Engineer: A tryptophan on one of the helices marks our site on the flagellar secretion chaperone FliS, from Gammaproteobacteria. The binder is a nanobody.

Target: MGLTGANAYTKMSAATGVENADPHRLIQMLIDGAIEKINRAKFFMNNKKLAEKGQHISWAISIIGGLRGSLNMEQGGDLAHNLDALYDYCCTALVAANLENSEEKLNDVLGVMQQVKEGWDGIREQALQEMQS

Starting binder: EVQLVESGGGVVQPGRSLRLSCAASGFTISSSFMHWVRQAPGKGLEWIGNILGGGYKFTNPSLKSLVTISRDDSTNTLYLQMNSLRAEDTAIYYCARNEGLSLIIGDDIEYLDSWGKGTLVTVSS

Modelled complex:
């Protein structure tokens, strides 16, 4: 996800300005949060804590919903649409993982989210400069 | 100095609605992640939900149909709307913030850096 990846998301802090947190950081936090909740769900699944596992999967689905809701579908081009489809797959796979207690599906989603994270982290410095100029 | 002051608590009948307010001073609430947390008698802290910059929200899945979090940036005030209240919703309700160092959802409430003193809600017939 290069420079065009930054354009795939709407400015999440446009209504608030850029006083304390930049919009790139907010997307980073959502990506990292989803990964963390999925890892916690995997831990609880492996330890037979099924209620806690379901709770963390639900939080992960909610976070990915936030990522989907932040996409600029009108100006983000093919990348925004492709990310939306990837996020839809992730949510579908998380629901299935929860129902089936499938660690494999959790790992599949982690793999996708890790790739999204790596692309987003790689453009952070340039995204910050564009917002400050 | 950072201050958070909750209000709007009181005694309410089961099935009714209540709106809590949290007046913030010393910072701009739209530049922080704002949270509602509650503590029922004899229980631990329970995270209700948050609202981020830009108005995006996360809500505890067990409460998602009962509560709505909102914010008025012009008055620097956070709100919690609660509907169809039950006896188990009796609790002290706190507003809290984190400065955006990490996304806090659910069980990470120990990282919230400023808390109000709370407002008591009693749901009683």
């Amino acid at each position: 996800m290069g420079l065009t990846g930054a354009n795939a998301y709407t400015k999440m802090s446009a209504a608030t300005g850029v006083e304390n947190a930049d919009p790139h950081r907010l997307i980073q936090m959502l990506i990292d949060g989803a990964i963390e909740k999925i890892n916690r769900a995997k831990f609880f699944m492996n330890n037979k804590k099924l209620a806690e596992k379901g709770q963390h999967i639900s939080w992960a689905i909610s976070i990915i919903g936030g990522l989907r809701g932040s996409l600029n579908m009108e100006q983000g081009g093919d990348l925004a649409h492709n990310l939306d489809a990837l996020y839809d797959y992730c949510c579908t796979a998380l629901v299935a993982a929860n129902l089936e207690n499938s660690e494999e599906k959790l790992n599949d989603v982690l793999g996708v989210m890790q790739q999204v994270k790596e692309g987003w982290d790689g453009i952070r410095e340039q995204a910050l400069q564009e917002m400050q100029s | 100095e950072v201050q958070l002051v909750e209000s709007g608590g009181g005694v309410v009948q089961p099935g009714r609605s209540l709106r809590l307010s949290c007046a913030a001073s010393g910072f701009t609430i739209s530049s922080s992640f704002m949270h509602w947390v509650r503590q029922a008698p004899g229980k631990g802290l329970e995270w209700i939900g948050n609202i981020l910059g830009g108005g995006y929200k996360f809500t505890n899945p067990s409460l998602k149909s009962l509560v709505t979090i909102s914010r008025d940036d012009s008055t620097n005030t956070l709100y919690l709307q609660m509907n169809s209240l039950r006896a188990e919703d009796t609790a002290i309700y706190y507003c809290a913030r984190n400065e955006g160092l990490s996304l806090i959802i659910g069980d990470d409430i120990e990282y919230l850096d400023s808390w109000g003193k709370g407002t008591l809600v009693t749901v009683s017939s």

Analyst: Every structure and binding effect here is a computed prediction, not a measurement. Numbering runs sequentially along each chain, with no antibody scheme. Each mutant is compared with the template, the best design so far.

Engineer: Does G to V at position 54, in CDR2, weaken binding?

Analyst: No, it strengthens predicted binding, and this mutant becomes the template. The starting binder has no reliable placement on FliS, whereas this one settles with V54 against the target's L26. A small nonpolar side chain plausibly gives the loop a foothold.

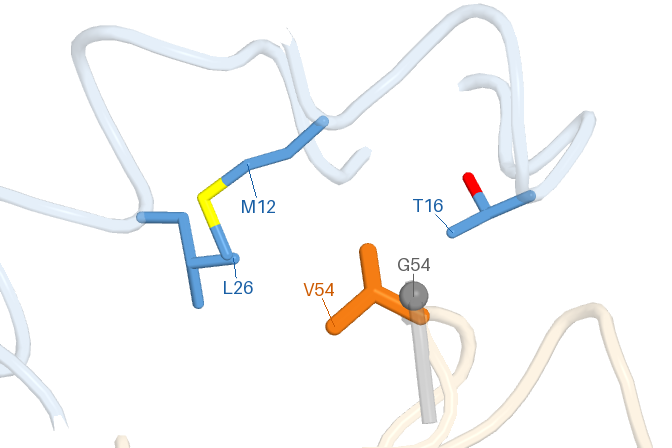
G to V at position 54, with the old side chain gray, the new one orange, and target residues M12, T16 and L26 blue. The close-ups each come from a single predicted structure, whose polar contacts are dashed; a bond that most other predictions lack is treated as absent in the text.

Engineer: Is G to S at position 53, with G to V at position 106, bad news for binding?

Analyst: Yes, predicted binding suffers badly. In the template, G53 in CDR2 grazes the target's T16 and V18, and G106 in CDR3 grazes its W59. The mutant has no dependable pose. Either glycine may provide room or backbone flexibility, but their effects can't be separated.

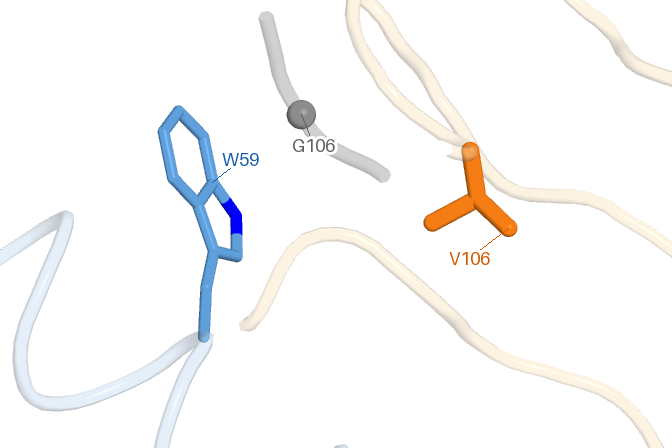
G to V at position 106, laid onto the template's pose beside target W59.

Engineer: Might we expect poorer binding from L to Y at position 52, V to T at position 54 and F to T at position 58?

Analyst: Yes, far poorer binding is expected. These CDR2 residues face largely nonpolar surface: L52 skims the target's L26, V54 rests on it, and F58 lies against the target's L30, S62 and I63. No clear docking remains, perhaps because the replacements change shape and add polarity.

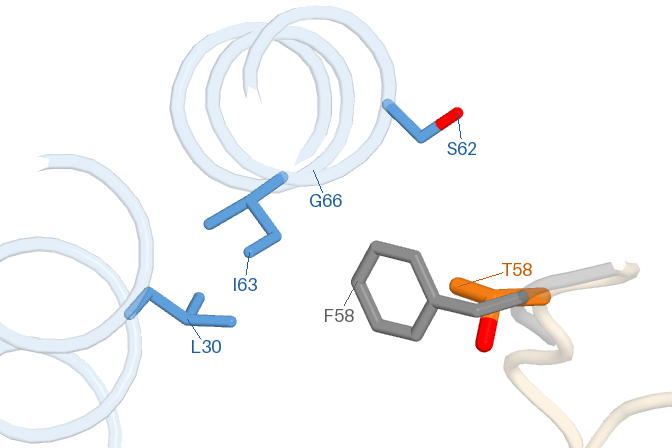
F to T at position 58, overlaid on the template's pose with target L30, S62, I63 and G66.

Engineer: Does G to N at position 53, with E to Q at position 99, weaken binding?

Analyst: No, modelled binding looks about the same, and the template stays. Binder position 53 trades light contact with target T16 and V18 for light contact with V18, N20 and A21. In CDR3, Q99 brushes target V18 and E19, where E99 has no steady partner. The pose shifts, and the binder's Y56 loses its packing on target M12 and its hydrogen bond to S70.

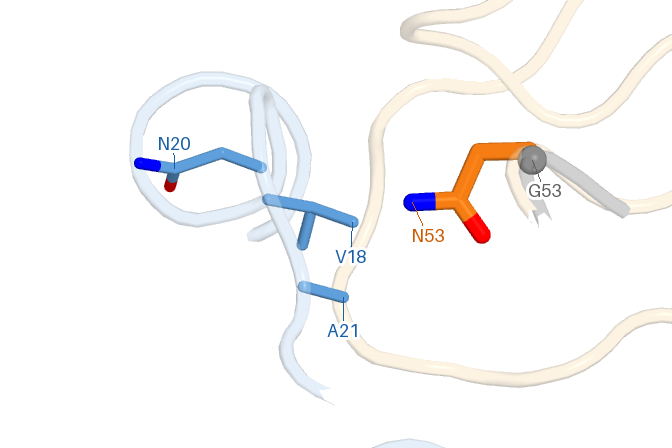
G to N at position 53 near target V18, N20 and A21, with the old binder laid onto the new pose.

Engineer: Take S to P at position 31, I to E at position 105 and D to R at position 107. Real talk, is that bad news?

Analyst: Yes, computed binding falls sharply, with no trustworthy pose. S31 in CDR1 only brushes target N20. In CDR3, however, I105 sits on target W59 and I63 and makes a backbone hydrogen bond to K37, while D107 forms salt bridges with target K37 and R40 and a hydrogen bond with H56. Charging a nonpolar contact and facing positive residues with arginine could both hurt, as could the proline.

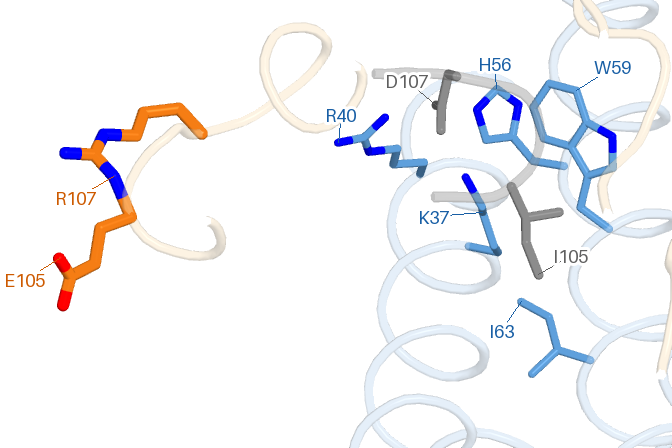
D to R at position 107 and I to E at position 105, laid onto the template's pose with target K37, R40, H56, W59 and I63.

Engineer: Might L to I at position 103 be expected to bind more poorly?

Analyst: Yes, much poorer binding is expected. L103 in CDR3 nestles against the target's M29 and L30, and with isoleucine the binder can't be placed reliably. Isoleucine branches closer to the backbone, which may matter in this template, but the contacts don't explain so large a drop.

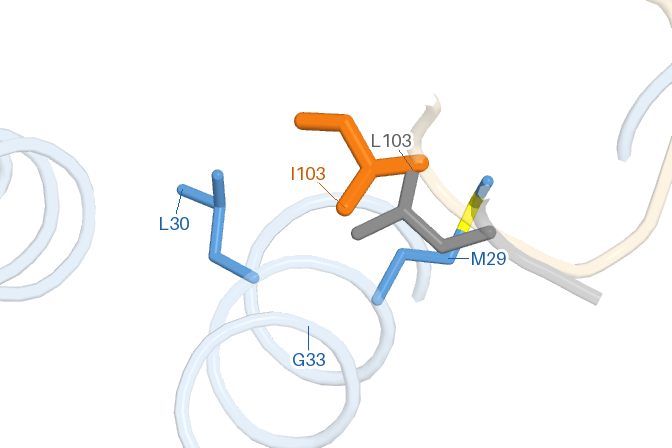
L to I at position 103, with target M29, L30 and G33.

Engineer: Does V to I at position 54 weaken binding?

Analyst: Yes, it does in the prediction. Valine rests on the target's L26, while the isoleucine mutant finds no convincing pose. There may be little room for the extra carbon.

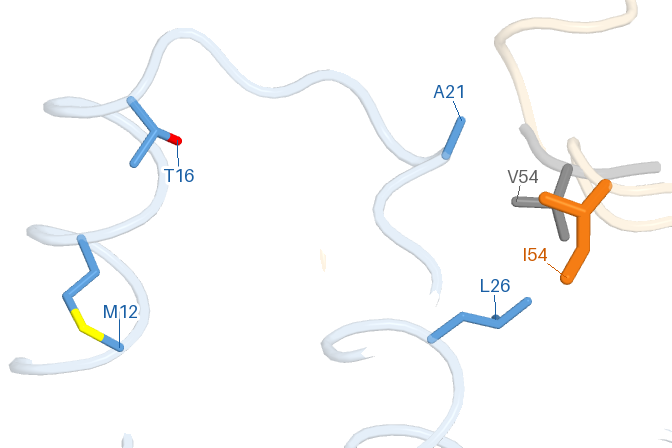
V to I at position 54, with target M12, T16, A21 and L26.

Engineer: Is D to E at position 107 bad news for binding?

Analyst: No, the prediction is neutral, so the template keeps aspartate. Glutamate preserves the salt bridges to target K37 and R40 and the hydrogen bond to H56, and adds packing on H56 and W59. Elsewhere, the binder's Y56 loses target M12 and S70, and its L103 loses target M29. Negative charge seems to matter more here than length.

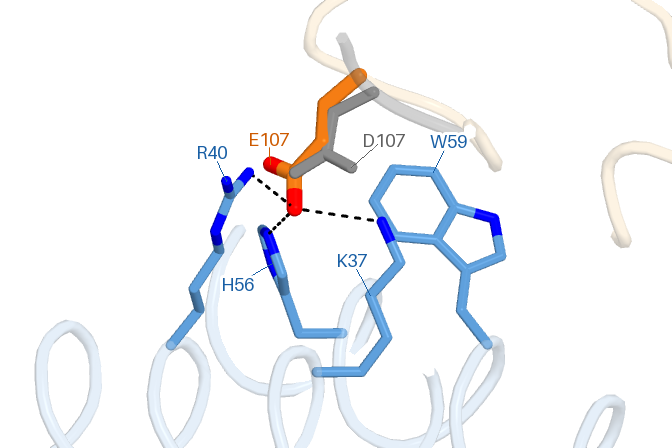
D to E at position 107, with target K37, R40, H56 and W59.

Engineer: Might V to L at position 54, with F to Y at position 58, give poorer binding?

Analyst: Yes, far poorer binding is expected. With no settled pose, neither position 54's contact with target L26 nor position 58's with target L30, S62 and I63 is assured. Both side chains grow, so crowding is plausible, but neither can be blamed alone.

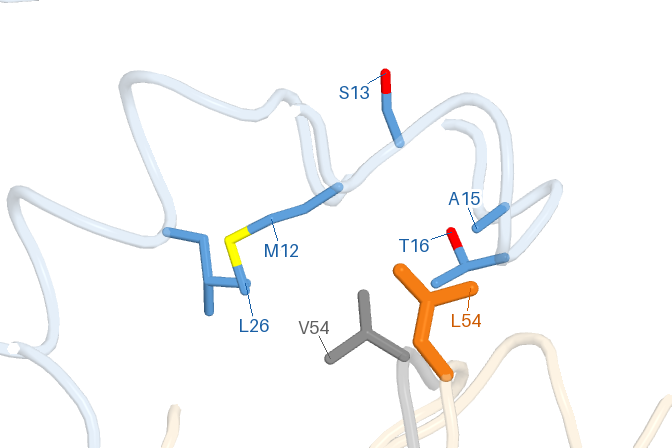
V to L at position 54, placed on the template's pose with target M12, S13, A15, T16 and L26.

Engineer: Does S to V at position 102 weaken binding?

Analyst: No, predicted binding looks unaffected, and the substitution isn't kept. Either residue at this CDR3 position just grazes the target's M29, suggesting a peripheral role. Meanwhile, the binder's Y56 trades packing on target M12 for L26 and L30.

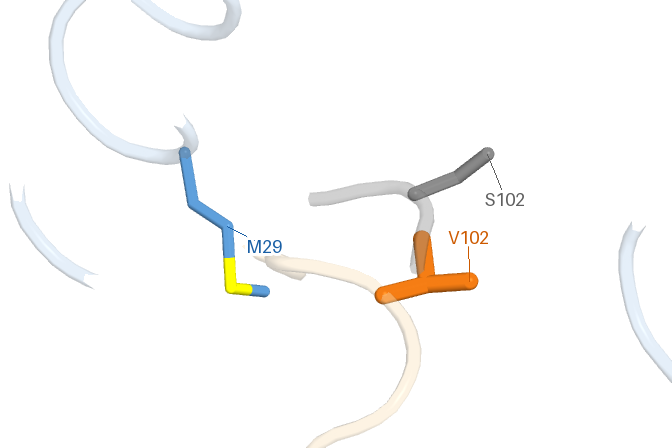
S to V at position 102, beside target M29.

Engineer: Real talk, is F to G at position 58 bad news?

Analyst: Yes, modelled binding suffers heavily. Glycine removes the ring that covers the target's L30, S62 and I63, and no reliable docking survives. As a lone substitution, this points to F58 as an anchor, though added backbone flexibility may contribute.

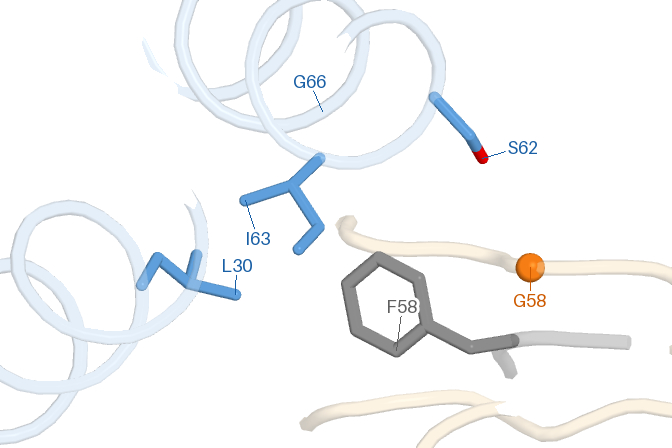
F to G at position 58, with target L30, S62, I63 and G66.

Engineer: Might we expect poorer binding from Y to F at position 56 together with L to I at position 103?

Analyst: No, it is predicted to bind far better, and both substitutions enter the template. Y56 in CDR2 lies against target M12 and hydrogen bonds to S70 and the backbone of G69. Lacking the hydroxyl, F56 instead settles among target L26, I27, L30, G66 and S70. I103 keeps leucine's partners, target M29 and L30.

Since the isoleucine alone does badly, F56 makes the difference between those two mutants, probably because a plain ring suits this mostly hydrophobic patch. Whether isoleucine helps alongside it is unknown.

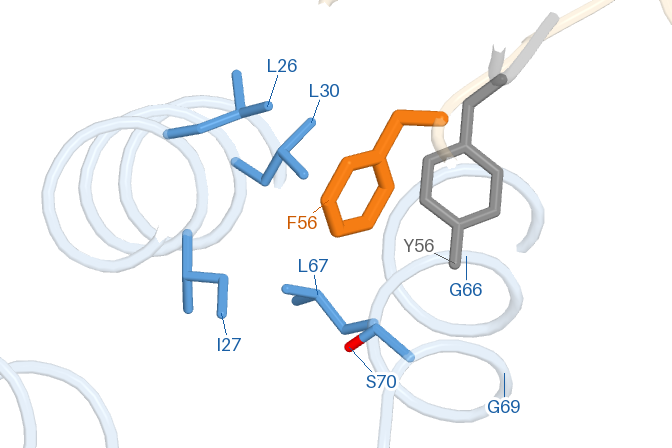
Y to F at position 56, with target L26, I27, L30, G66, L67, G69 and S70.

Engineer: Does F to M at position 33, with E to N at position 99, weaken binding?

Analyst: Yes, predicted binding drops steeply and the pose becomes uncertain. F33 in CDR1 presses on the target's L26 and M29, while E99 now just reaches its V18. Losing the ring looks the likelier cause, though this pair can't establish that.

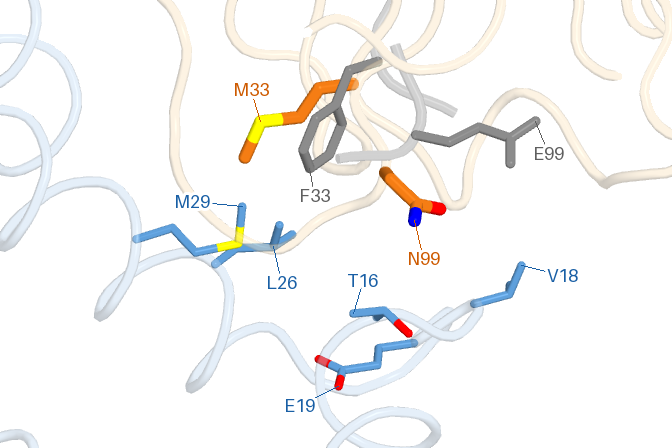
F to M at position 33 and E to N at position 99, with target T16, V18, E19, L26 and M29.

Engineer: Consider V to G at position 54, L to E at position 101 and Y to D at position 111. Bad news for binding?

Analyst: No, good news: computed binding rises, and all three join the template. In CDR3, L101 only skims target V18, R25 and M29, whereas E101 forms a salt bridge with R25. Binder position 111 has no steady contact before or after.

In the outgoing template V54 has no steady partner either, which may be why glycine is now acceptable. G54 brushes target L26, and the binder's L52 gains packing there. The salt bridge is an appealing explanation, but no mutant isolates it.

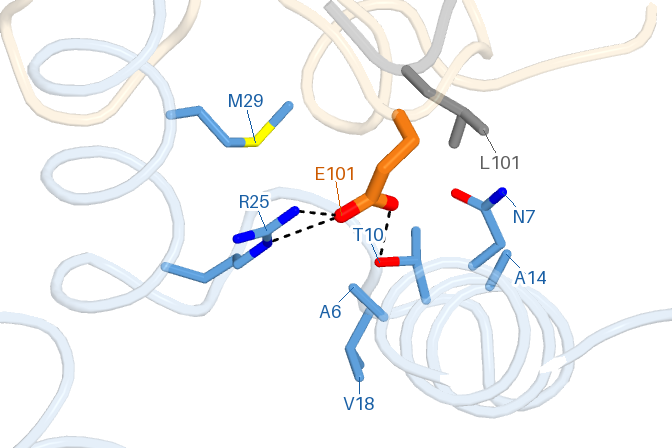
L to E at position 101, with target residues including V18, R25 and M29.

Engineer: Might S to Y at position 30, G to M at position 53 and F to L at position 56 give poorer binding?

Analyst: Yes, far poorer binding is expected. The binder's L56 holds target L30 and G66 but loses the ring's contacts with L26, I27 and S70. Y30 in CDR1 loses serine's faint touch on target N20, and M53 grazes target D22 as well as L26. The pose shifts, taking binder F58 off target G66 and binder P61 off target W59. Leucine may underfill the patch, though the other substitutions could share the blame.

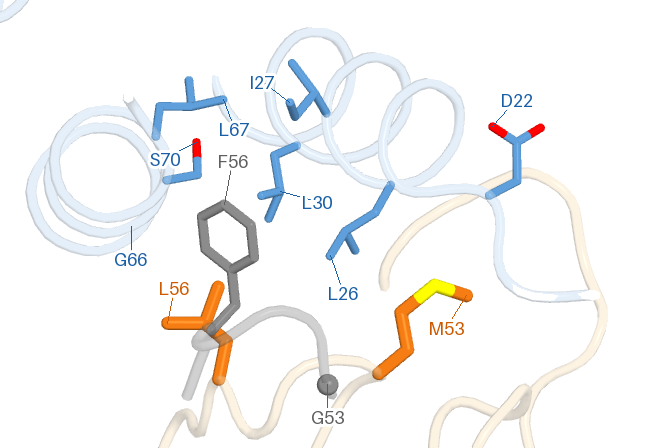
F to L at position 56 and G to M at position 53, with target D22, L26, I27, L30, G66, L67 and S70.

Engineer: Which design comes out best overall?

Analyst: The one carrying Y to F at position 56, L to E at position 101, L to I at position 103 and Y to D at position 111, with position 54 back at glycine. Its predicted binding is far better than the start's, and its interface is modelled with moderate confidence.

Final binder: EVQLVESGGGVVQPGRSLRLSCAASGFTISSSFMHWVRQAPGKGLEWIGNILGGGFKFTNPSLKSLVTISRDDSTNTLYLQMNSLRAEDTAIYYCARNEGESIIIGDDIEDLDSWGKGTLVTVSS

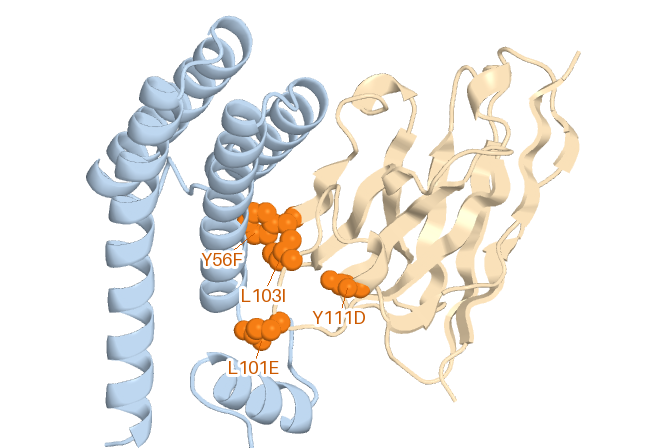
The whole final complex, with the target pale blue, the binder pale orange and side chains that differ from the start as orange spheres.

Engineer: So what does this target want from a binder?

Analyst: The predictions favor a hydrophobic center. Phenylalanines at binder positions 33, 56 and 58, helped by L52 and I103, cover the helical surface around target L26, M29, L30 and I63. The binder's I105 and framework P61 rest against the tryptophan, W59.

Around that center, they favor acidic CDR3 residues facing the target's positive charges: E101 for R25, and aspartate or glutamate at 107 for K37 and R40. The binder's D108 also pairs with target R40, though it sits near the like-charged E36.

They disfavor removing the rings or enlarging position 54 beyond valine and, judging from combined substitutions, putting a charge at 105 or a positive residue at 107. Preferences at binder positions 54 and 103 depend on the rest of the design, so even conservative substitutions there are best judged in context.